# Side-chain replacements in an antibody Fv against a putative oxidoreductase

The target was a putative oxidoreductase from Pseudomonadota, possibly a single domain of it: MATSNVVFITGATSGFGEAAAQVFADAGWSLVLSGRRYPRLKALQDRLVARVPVHIIELDVRDSEAVAAAVASLPADFADITTLINNAGLALSPLPAQEVGAGGLEKR

The starting binder was an antibody Fv: VH: QVQLVQSGAEVKKPGSSVKVSCKASGGIFRNDMFHWVRQAPGQGLEWMGIIYLLFDTIYYNQRFKGRVTITADESTSTAYMELSSLRSEDTAVYYCAREKGSEFYNLGMDVWGQGTLVTVSS VL: DIVMTQTPLSLSVTPGQPASISCRSSQSLRQSSGANALHWYLQKPGQSPQLLIYEASNRFSGVPDRFSGSGSGTDFTLKISRVEAEDVGVYYCMQDIQYPVTFGQGTKLEIK

Co-folded model of the target and the binder:
Amino acid sequence: MATSNVVFITGATSGFGEAAAQVFADAGWSLVLSGRRYPRLKALQDRLVARVPVHIIELDVRDSEAVAAAVASLPADFADITTLINNAGLALSPLPAQEVGAGGLEKR
Amino acid sequence: QVQLVQSGAEVKKPGSSVKVSCKASGGIFRNDMFHWVRQAPGQGLEWMGIIYLLFDTIYYNQRFKGRVTITADESTSTAYMELSSLRSEDTAVYYCAREKGSEFYNLGMDVWGQGTLVTVSS
Amino acid sequence: DIVMTQTPLSLSVTPGQPASISCRSSQSLRQSSGANALHWYLQKPGQSPQLLIYEASNRFSGVPDRFSGSGSGTDFTLKISRVEAEDVGVYYCMQDIQYPVTFGQGTKLEIK
């Protein structure tokens, strides 16, 4: 199986998270999208899934055990996460966009 | 403070089309979702579809079988619903309704337009 | 499609008395967050529907505290502790856990 880049985006259905999903989809990355509202995640997935592989997870990032379980249970095609964009953490913290730089990628 | 104002009542002949408008004010149009719901005289509420402006994604109730087209114009903050091949059974009040684009809470359809009566008669 | 069944379909209440409306769904409305995707609406005569209760039990802004919602999964209840004349209209439950969004048949509340 060919290795592909996989980005995990939290808070994916917010404006910034959606913009990040679009940028990585344009770059050909596989996407793992998480957020609290499944219908909104599905709506975003349906826009992008013809272009790149997309997996969605209904997830509350404030529950660290749920986050760990969700990551551990990812399908094989999405399990090797290359980059994490913690957009939900930005929504809970007033930090500037330090986690996603202009023209750059955040790695964990 | 979001308000939805719909276009006026219409009388249509069978086989024609109708396009109802829903102008939103008082919020950030792109962030929200807009539903269309109809109500035949003396009947309950029937969901027709939803548009996700932020995601450019639209879902339709399949019982309308492609007769419904939902669109929006962000420059005018206006959502549209077009129903084609009209039949007498399509006589109803057509509502637009806003669902707030919140990551945390599902408020359902919390703001409704005043409704647009569409009468289909020969 | 998720079928939403309301009982009763009609209710005649003496002012000041309680009222209770049941809504049953054909599938669970409980999301993984624990919240139920179930909402209650009132349509007063000649008006658009208005939101009363969201996510089964949360009172929407401006809704009097005589309205309350309860339930989980497939069984939900809207209660009015003391019916007033302004409560007349048709009450609908609605699910949005999956598309198509579906409503109950409605419960018409009248004052006797």

The site combined a helical surface, including Pro39, Arg40, Ala43, Leu44 and Arg47, with loops bearing Thr13, Ser14, Arg36 and Arg37 and a strand bearing Glu58. The second VH binding loop lay mainly against the helical surface, while the third reached the target's loops.

Binder residues are marked VH or VL, and unmarked residues belong to the target. Numbering is sequential along each chain. All structures and binding effects described here were computed rather than measured.

1. The first design carried VH L54T + VH F55W. VH Leu54 had rested against Gly15, while VH Phe55 had contacted Thr13, Glu18, Arg40, Ala43 and Leu44 and hydrogen-bonded through its backbone to Arg47. The design was predicted to bind far worse than the starting Fv and was dropped. No reliable pose emerged, so the contacts could not explain the loss or assign it to either replacement.

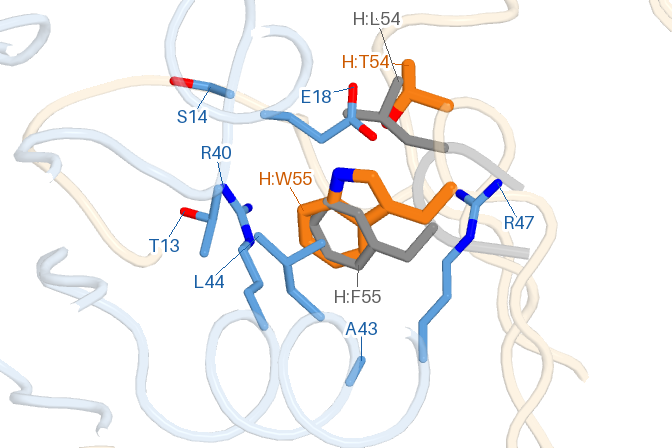
VH L54T + VH F55W, with old side chains in gray, new ones in orange, and target Thr13, Glu18, Arg40, Ala43, Leu44 and Arg47 in blue. In every panel, a dashed line is a polar contact in that particular model; the text counts only contacts that most of the models share.

2. VH L54H + VL Q31K replaced the leucine beside Gly15 and a glutamine that only grazed Glu58. The pair was expected to leave the Fv far less able to bind, and the starting sequence was kept. The modelled complex was too uncertain to interpret. Both designs that replaced VH Leu54 fared badly, which hinted that the leucine mattered, but neither changed it alone.

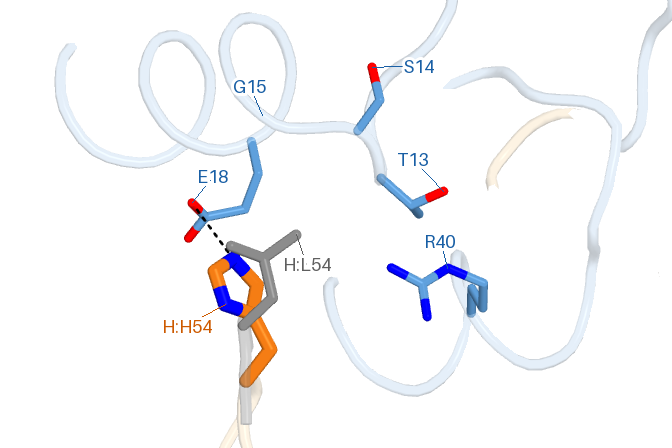
VH L54H near target Thr13, Ser14, Gly15, Glu18 and Arg40.

3. VH M33D replaced a methionine in the first VH binding loop that had lain against Arg40. This variant was a better predicted binder and became the best design so far. VH Asp33 formed a salt bridge with Arg40, and a negative partner probably suited that positive side chain better than nonpolar contact had. Elsewhere, the VH Leu54 backbone gained a hydrogen bond to Arg47, and VL Glu55 paired with Arg36.

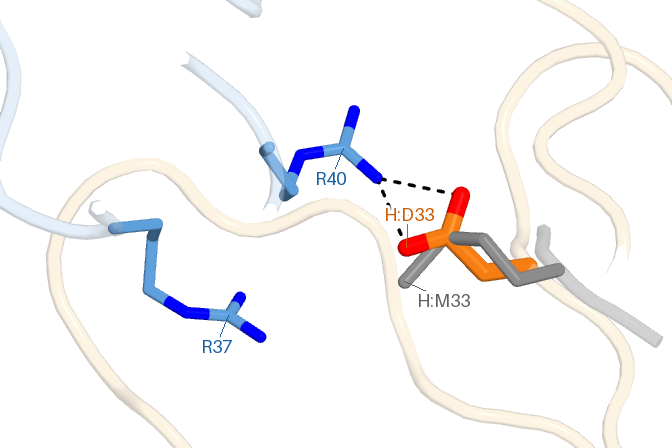
VH M33D with target Arg37 and Arg40.

4. VL S32V replaced a serine in the first VL binding loop whose backbone and side chain had both hydrogen-bonded to Glu58. It seemed about neutral for predicted binding and was set aside. VL Val32 kept the backbone bond and packed against Glu58, while the salt bridge from VL Glu55 to Arg36 disappeared. The added packing may have roughly offset the lost polar contacts.

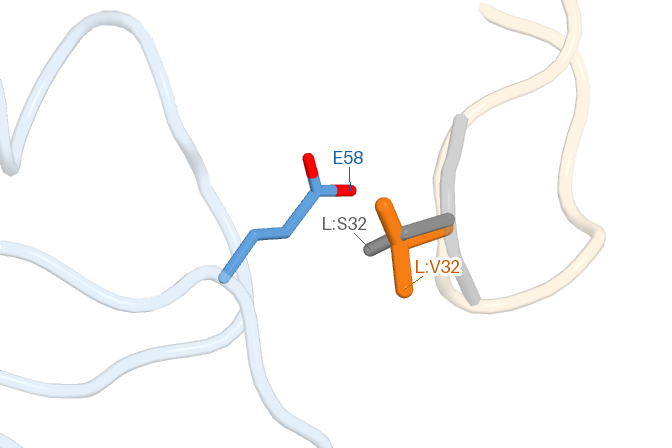
VL S32V beside target Glu58, with the old binder overlaid on the new pose.

5. VH E99D + VL S32V combined the same replacement beside Glu58 with a shortening of the acid that had paired with Arg37. Together they raised predicted binding, and both were carried forward. VH Asp99 kept the salt bridge, and VL Val32 again packed against Glu58. VH Asn106 and the VH Gly101 backbone gained hydrogen bonds to Arg37 and Arg40 respectively, though backbone bonds from VH Leu54 to Arg47 and VH Ser102 to Arg37 were lost. Since the valine alone had been neutral, the shorter acid may have helped by resettling the third VH loop, but a joint effect remained possible.

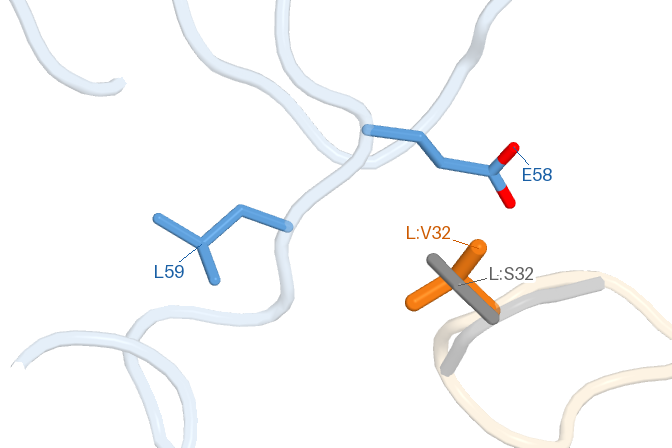
VL S32V with target Glu58 and Leu59.

6. VH F55W enlarged the ring seated among Thr13, Glu18, Arg40, Ala43 and Leu44. It greatly weakened modelled binding and was not kept. VH Trp55 touched the same residues and also Arg47, but VH Leu54 lost contact with Glu18, and VH Asp56 lost its packing and salt bridge with Arg47. The larger indole probably could not fit this pocket without disturbing the surrounding loop.

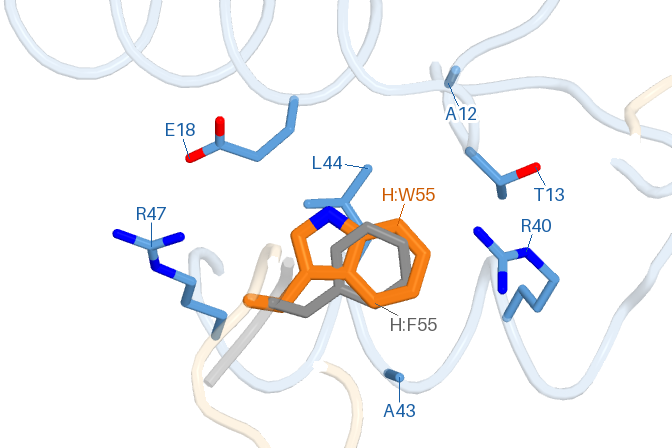
VH F55W among target Thr13, Glu18, Arg40, Ala43, Leu44 and Arg47.

7. VH E103F replaced a glutamate in the third VH loop that had touched Gly11 and hydrogen-bonded to Thr13 and the Arg36 backbone. The variant fell far short of the best design so far in predicted binding and was discarded. VH Phe103 lay against Gly11, Ser14 and Ala88, and the bond from VH Gly101 to Arg40 disappeared. These target loops apparently needed a hydrogen-bond acceptor, a role a phenyl ring could not take over from a carboxylate.

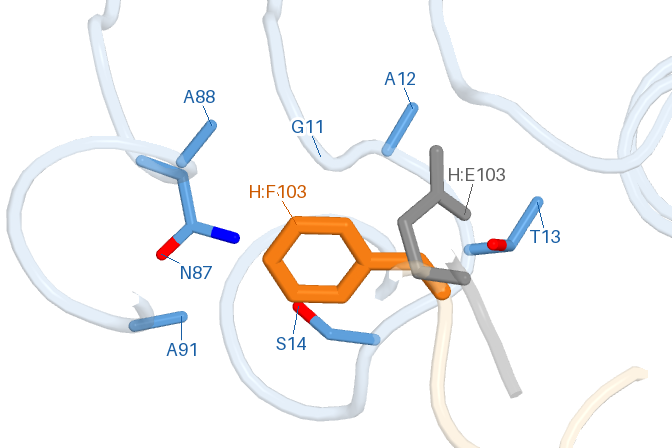
VH E103F near target Gly11, Thr13, Ser14 and Ala88.

8. VL Y99E replaced a tyrosine in the third VL binding loop that had rested on Pro39. It was expected to leave the Fv better able to bind and was carried forward. VL Glu99 only brushed Pro39, the VH Leu54 backbone regained its bond to Arg47, and VH Asp56 lost its contacts with that arginine. These changes did not clearly explain the gain, although extra negative charge near an arginine-rich site may have helped.

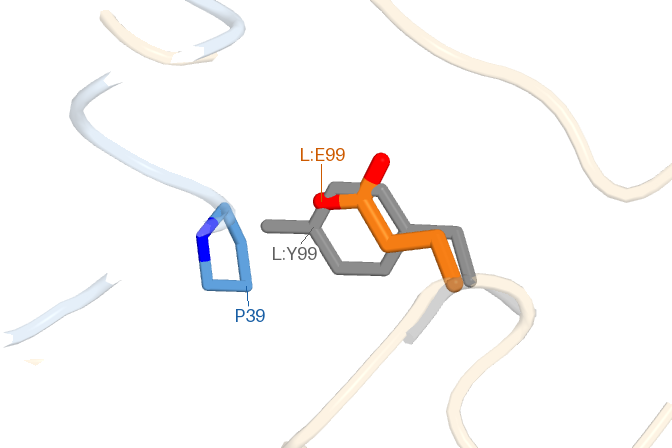
VL Y99E beside target Pro39.

9. VH N106G removed a side chain that had packed against Arg37 and hydrogen-bonded to it. This variant was a worse predicted binder than the best design so far, so the asparagine stayed. VH Gly106 scarcely reached Arg37, the salt bridge from VL Asp96 to Arg37 was lost, and so was the bond from VH Gly101 to Arg40. New backbone bonds from VH Lys100 and VH Ser102 to Arg37 apparently could not substitute for a side chain holding that arginine in place.

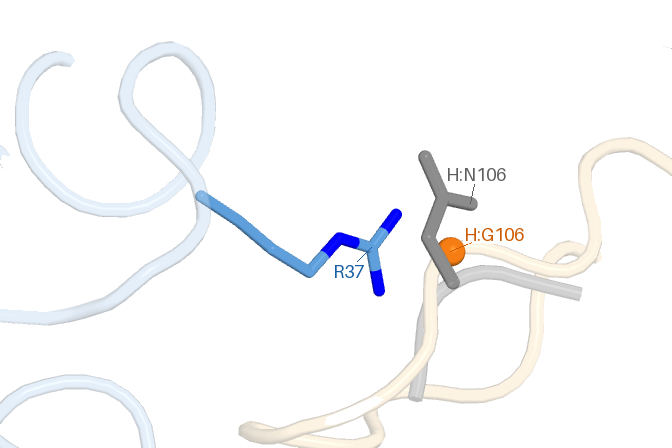
VH N106G beside target Arg37.

10. VH D99E + VH F104Y lengthened the acid paired with Arg37 and added a hydroxyl to a phenylalanine that had touched Ala88 and bonded through its backbone to Arg36. The pair appeared to hurt computed binding and was dropped. The salt bridge and backbone bond both persisted, and VH Tyr104 hydrogen-bonded to the Ala88 backbone. However, Arg37 lost its hydrogen bond with VH Asn106 and its salt bridge with VL Asp96. The longer acid may have unsettled that network, consistent with design 5, but neither replacement was isolated.

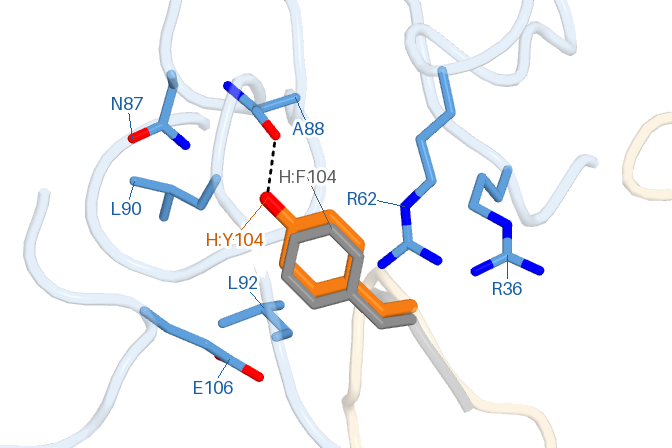
VH F104Y near target Arg36, Arg62 and Ala88, with the old binder overlaid on the new pose.

11. VH N106D put an acid in place of the amide that had hydrogen-bonded to Arg37. It kept predicted binding about steady and was not adopted. VH Asp106 still packed against Arg37 and now formed a salt bridge with it. Because VH Asp99 and VL Asp96 already paired with this arginine, another charge probably added little. Together with the glycine result, this suggested that a polar side chain mattered here more than its charge.

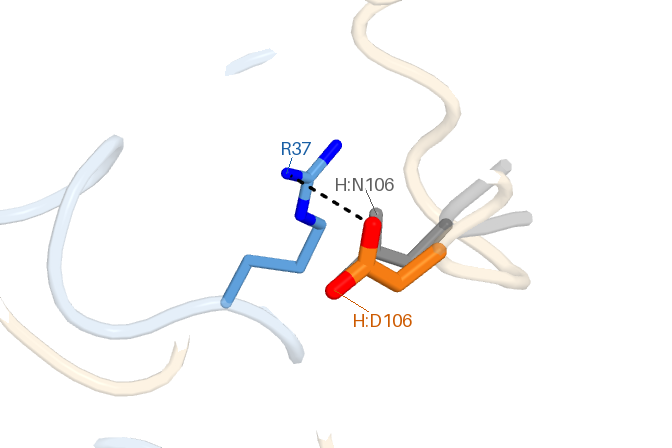
VH N106D beside target Arg37.

12. VH E103W replaced the glutamate that by then touched Gly11 and Ser14 and hydrogen-bonded to the Thr13 side chain and the Thr13 and Arg36 backbones. It weakened modelled binding, so the glutamate stayed. VH Trp103 spread across Gly11, Ser14, Ala88, Ala91 and Leu92, and VH Phe104 gained contact with Arg36 and Arg62, but VL Asp96 lost its salt bridge to Arg37. As with phenylalanine, broader packing seemed unable to repay the missing hydrogen bonds.

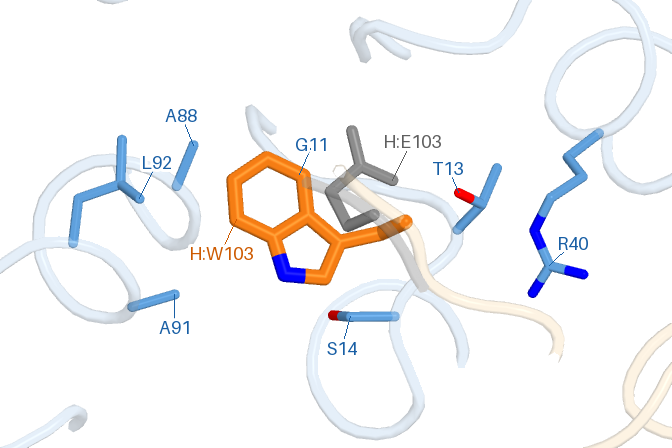
VH E103W among target Gly11, Thr13, Ser14, Ala88, Ala91 and Leu92.

13. VH N106D + VL V32T replaced the asparagine bonded to Arg37 and the valine lying against Glu58. The variant roughly matched the best design so far in predicted binding, and neither replacement was kept. VH Asp106 again paired with Arg37, VL Thr32 added a hydrogen bond to Glu58 while retaining the valine's contacts, and VL Glu55 paired with Arg36. The new polar contacts may only have covered the cost of drawing those groups away from water.

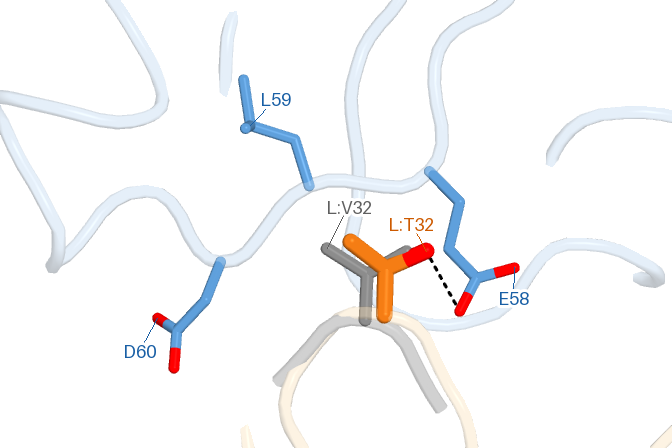
VL V32T with target Glu58, Leu59 and Asp60.

14. VH Y52K replaced a tyrosine in the second VH loop that had lain across Arg40 and Ala43. It sharply lowered predicted binding and was discarded. VH Lys52 hydrogen-bonded to the Pro39 backbone but did not reproduce the ring's packing. Despite some new contacts elsewhere, hydrogen bonds were lost from VH Thr57 to Ala43, VH Gly101 to Arg40 and VH Asn106 to Arg37. Removing a flat packing surface and placing a positive charge near Arg40 probably both contributed.

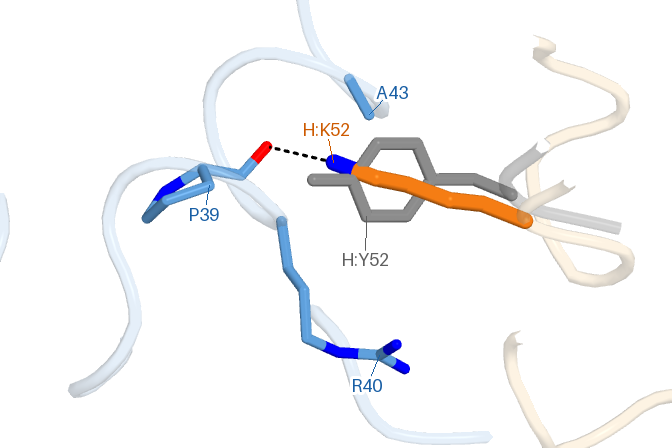
VH Y52K with target Pro39, Arg40 and Ala43.

Design 8 was the best overall. It carried VH M33D + VH E99D + VL S32V + VL Y99E, had a confidently modelled interface, and was predicted to bind far better than the starting Fv.

Its sequence was: VH: QVQLVQSGAEVKKPGSSVKVSCKASGGIFRNDDFHWVRQAPGQGLEWMGIIYLLFDTIYYNQRFKGRVTITADESTSTAYMELSSLRSEDTAVYYCARDKGSEFYNLGMDVWGQGTLVTVSS VL: DIVMTQTPLSLSVTPGQPASISCRSSQSLRQVSGANALHWYLQKPGQSPQLLIYEASNRFSGVPDRFSGSGSGTDFTLKISRVEAEDVGVYYCMQDIQEPVTFGQGTKLEIK

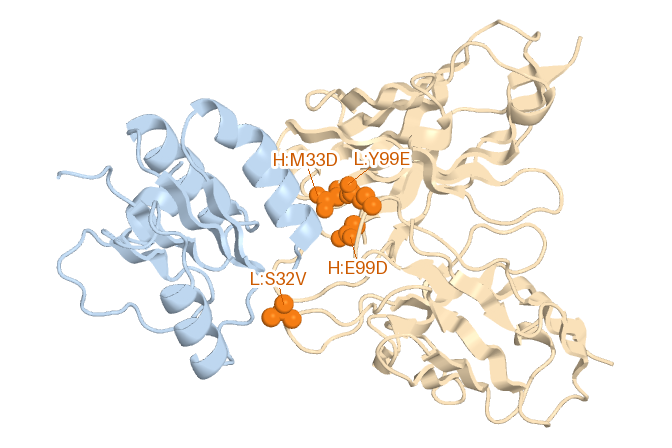
The whole final complex, with the target in pale blue, the binder in pale orange, and side chains that differ from the start as orange spheres.

The predictions favored short acids facing the target's arginines: VH Asp33 at Arg40, and VH Asp99 with VL Asp96 at Arg37, supported by asparagine or aspartate at VH 106. They also favored VH Glu103 as a hydrogen-bond acceptor for the Thr13 and Arg36 loops, and the rings of VH Tyr52 and VH Phe55 against the helical surface around Arg40 and Ala43. Glutamate was preferred to tyrosine at VL 99 for less certain reasons, while VL 32 tolerated serine, valine or threonine, each keeping the backbone bond to Glu58.

The predictions argued against tryptophan at VH 55, lysine at VH 52, aromatic rings at VH 103 and glycine at VH 106. They also suggested caution over replacing VH Leu54 or VH Phe104, although these were changed only in pairs. Extra contacts alone did not reliably improve predicted binding, which appeared to depend more on each side chain suiting the size and polarity of its part of the site.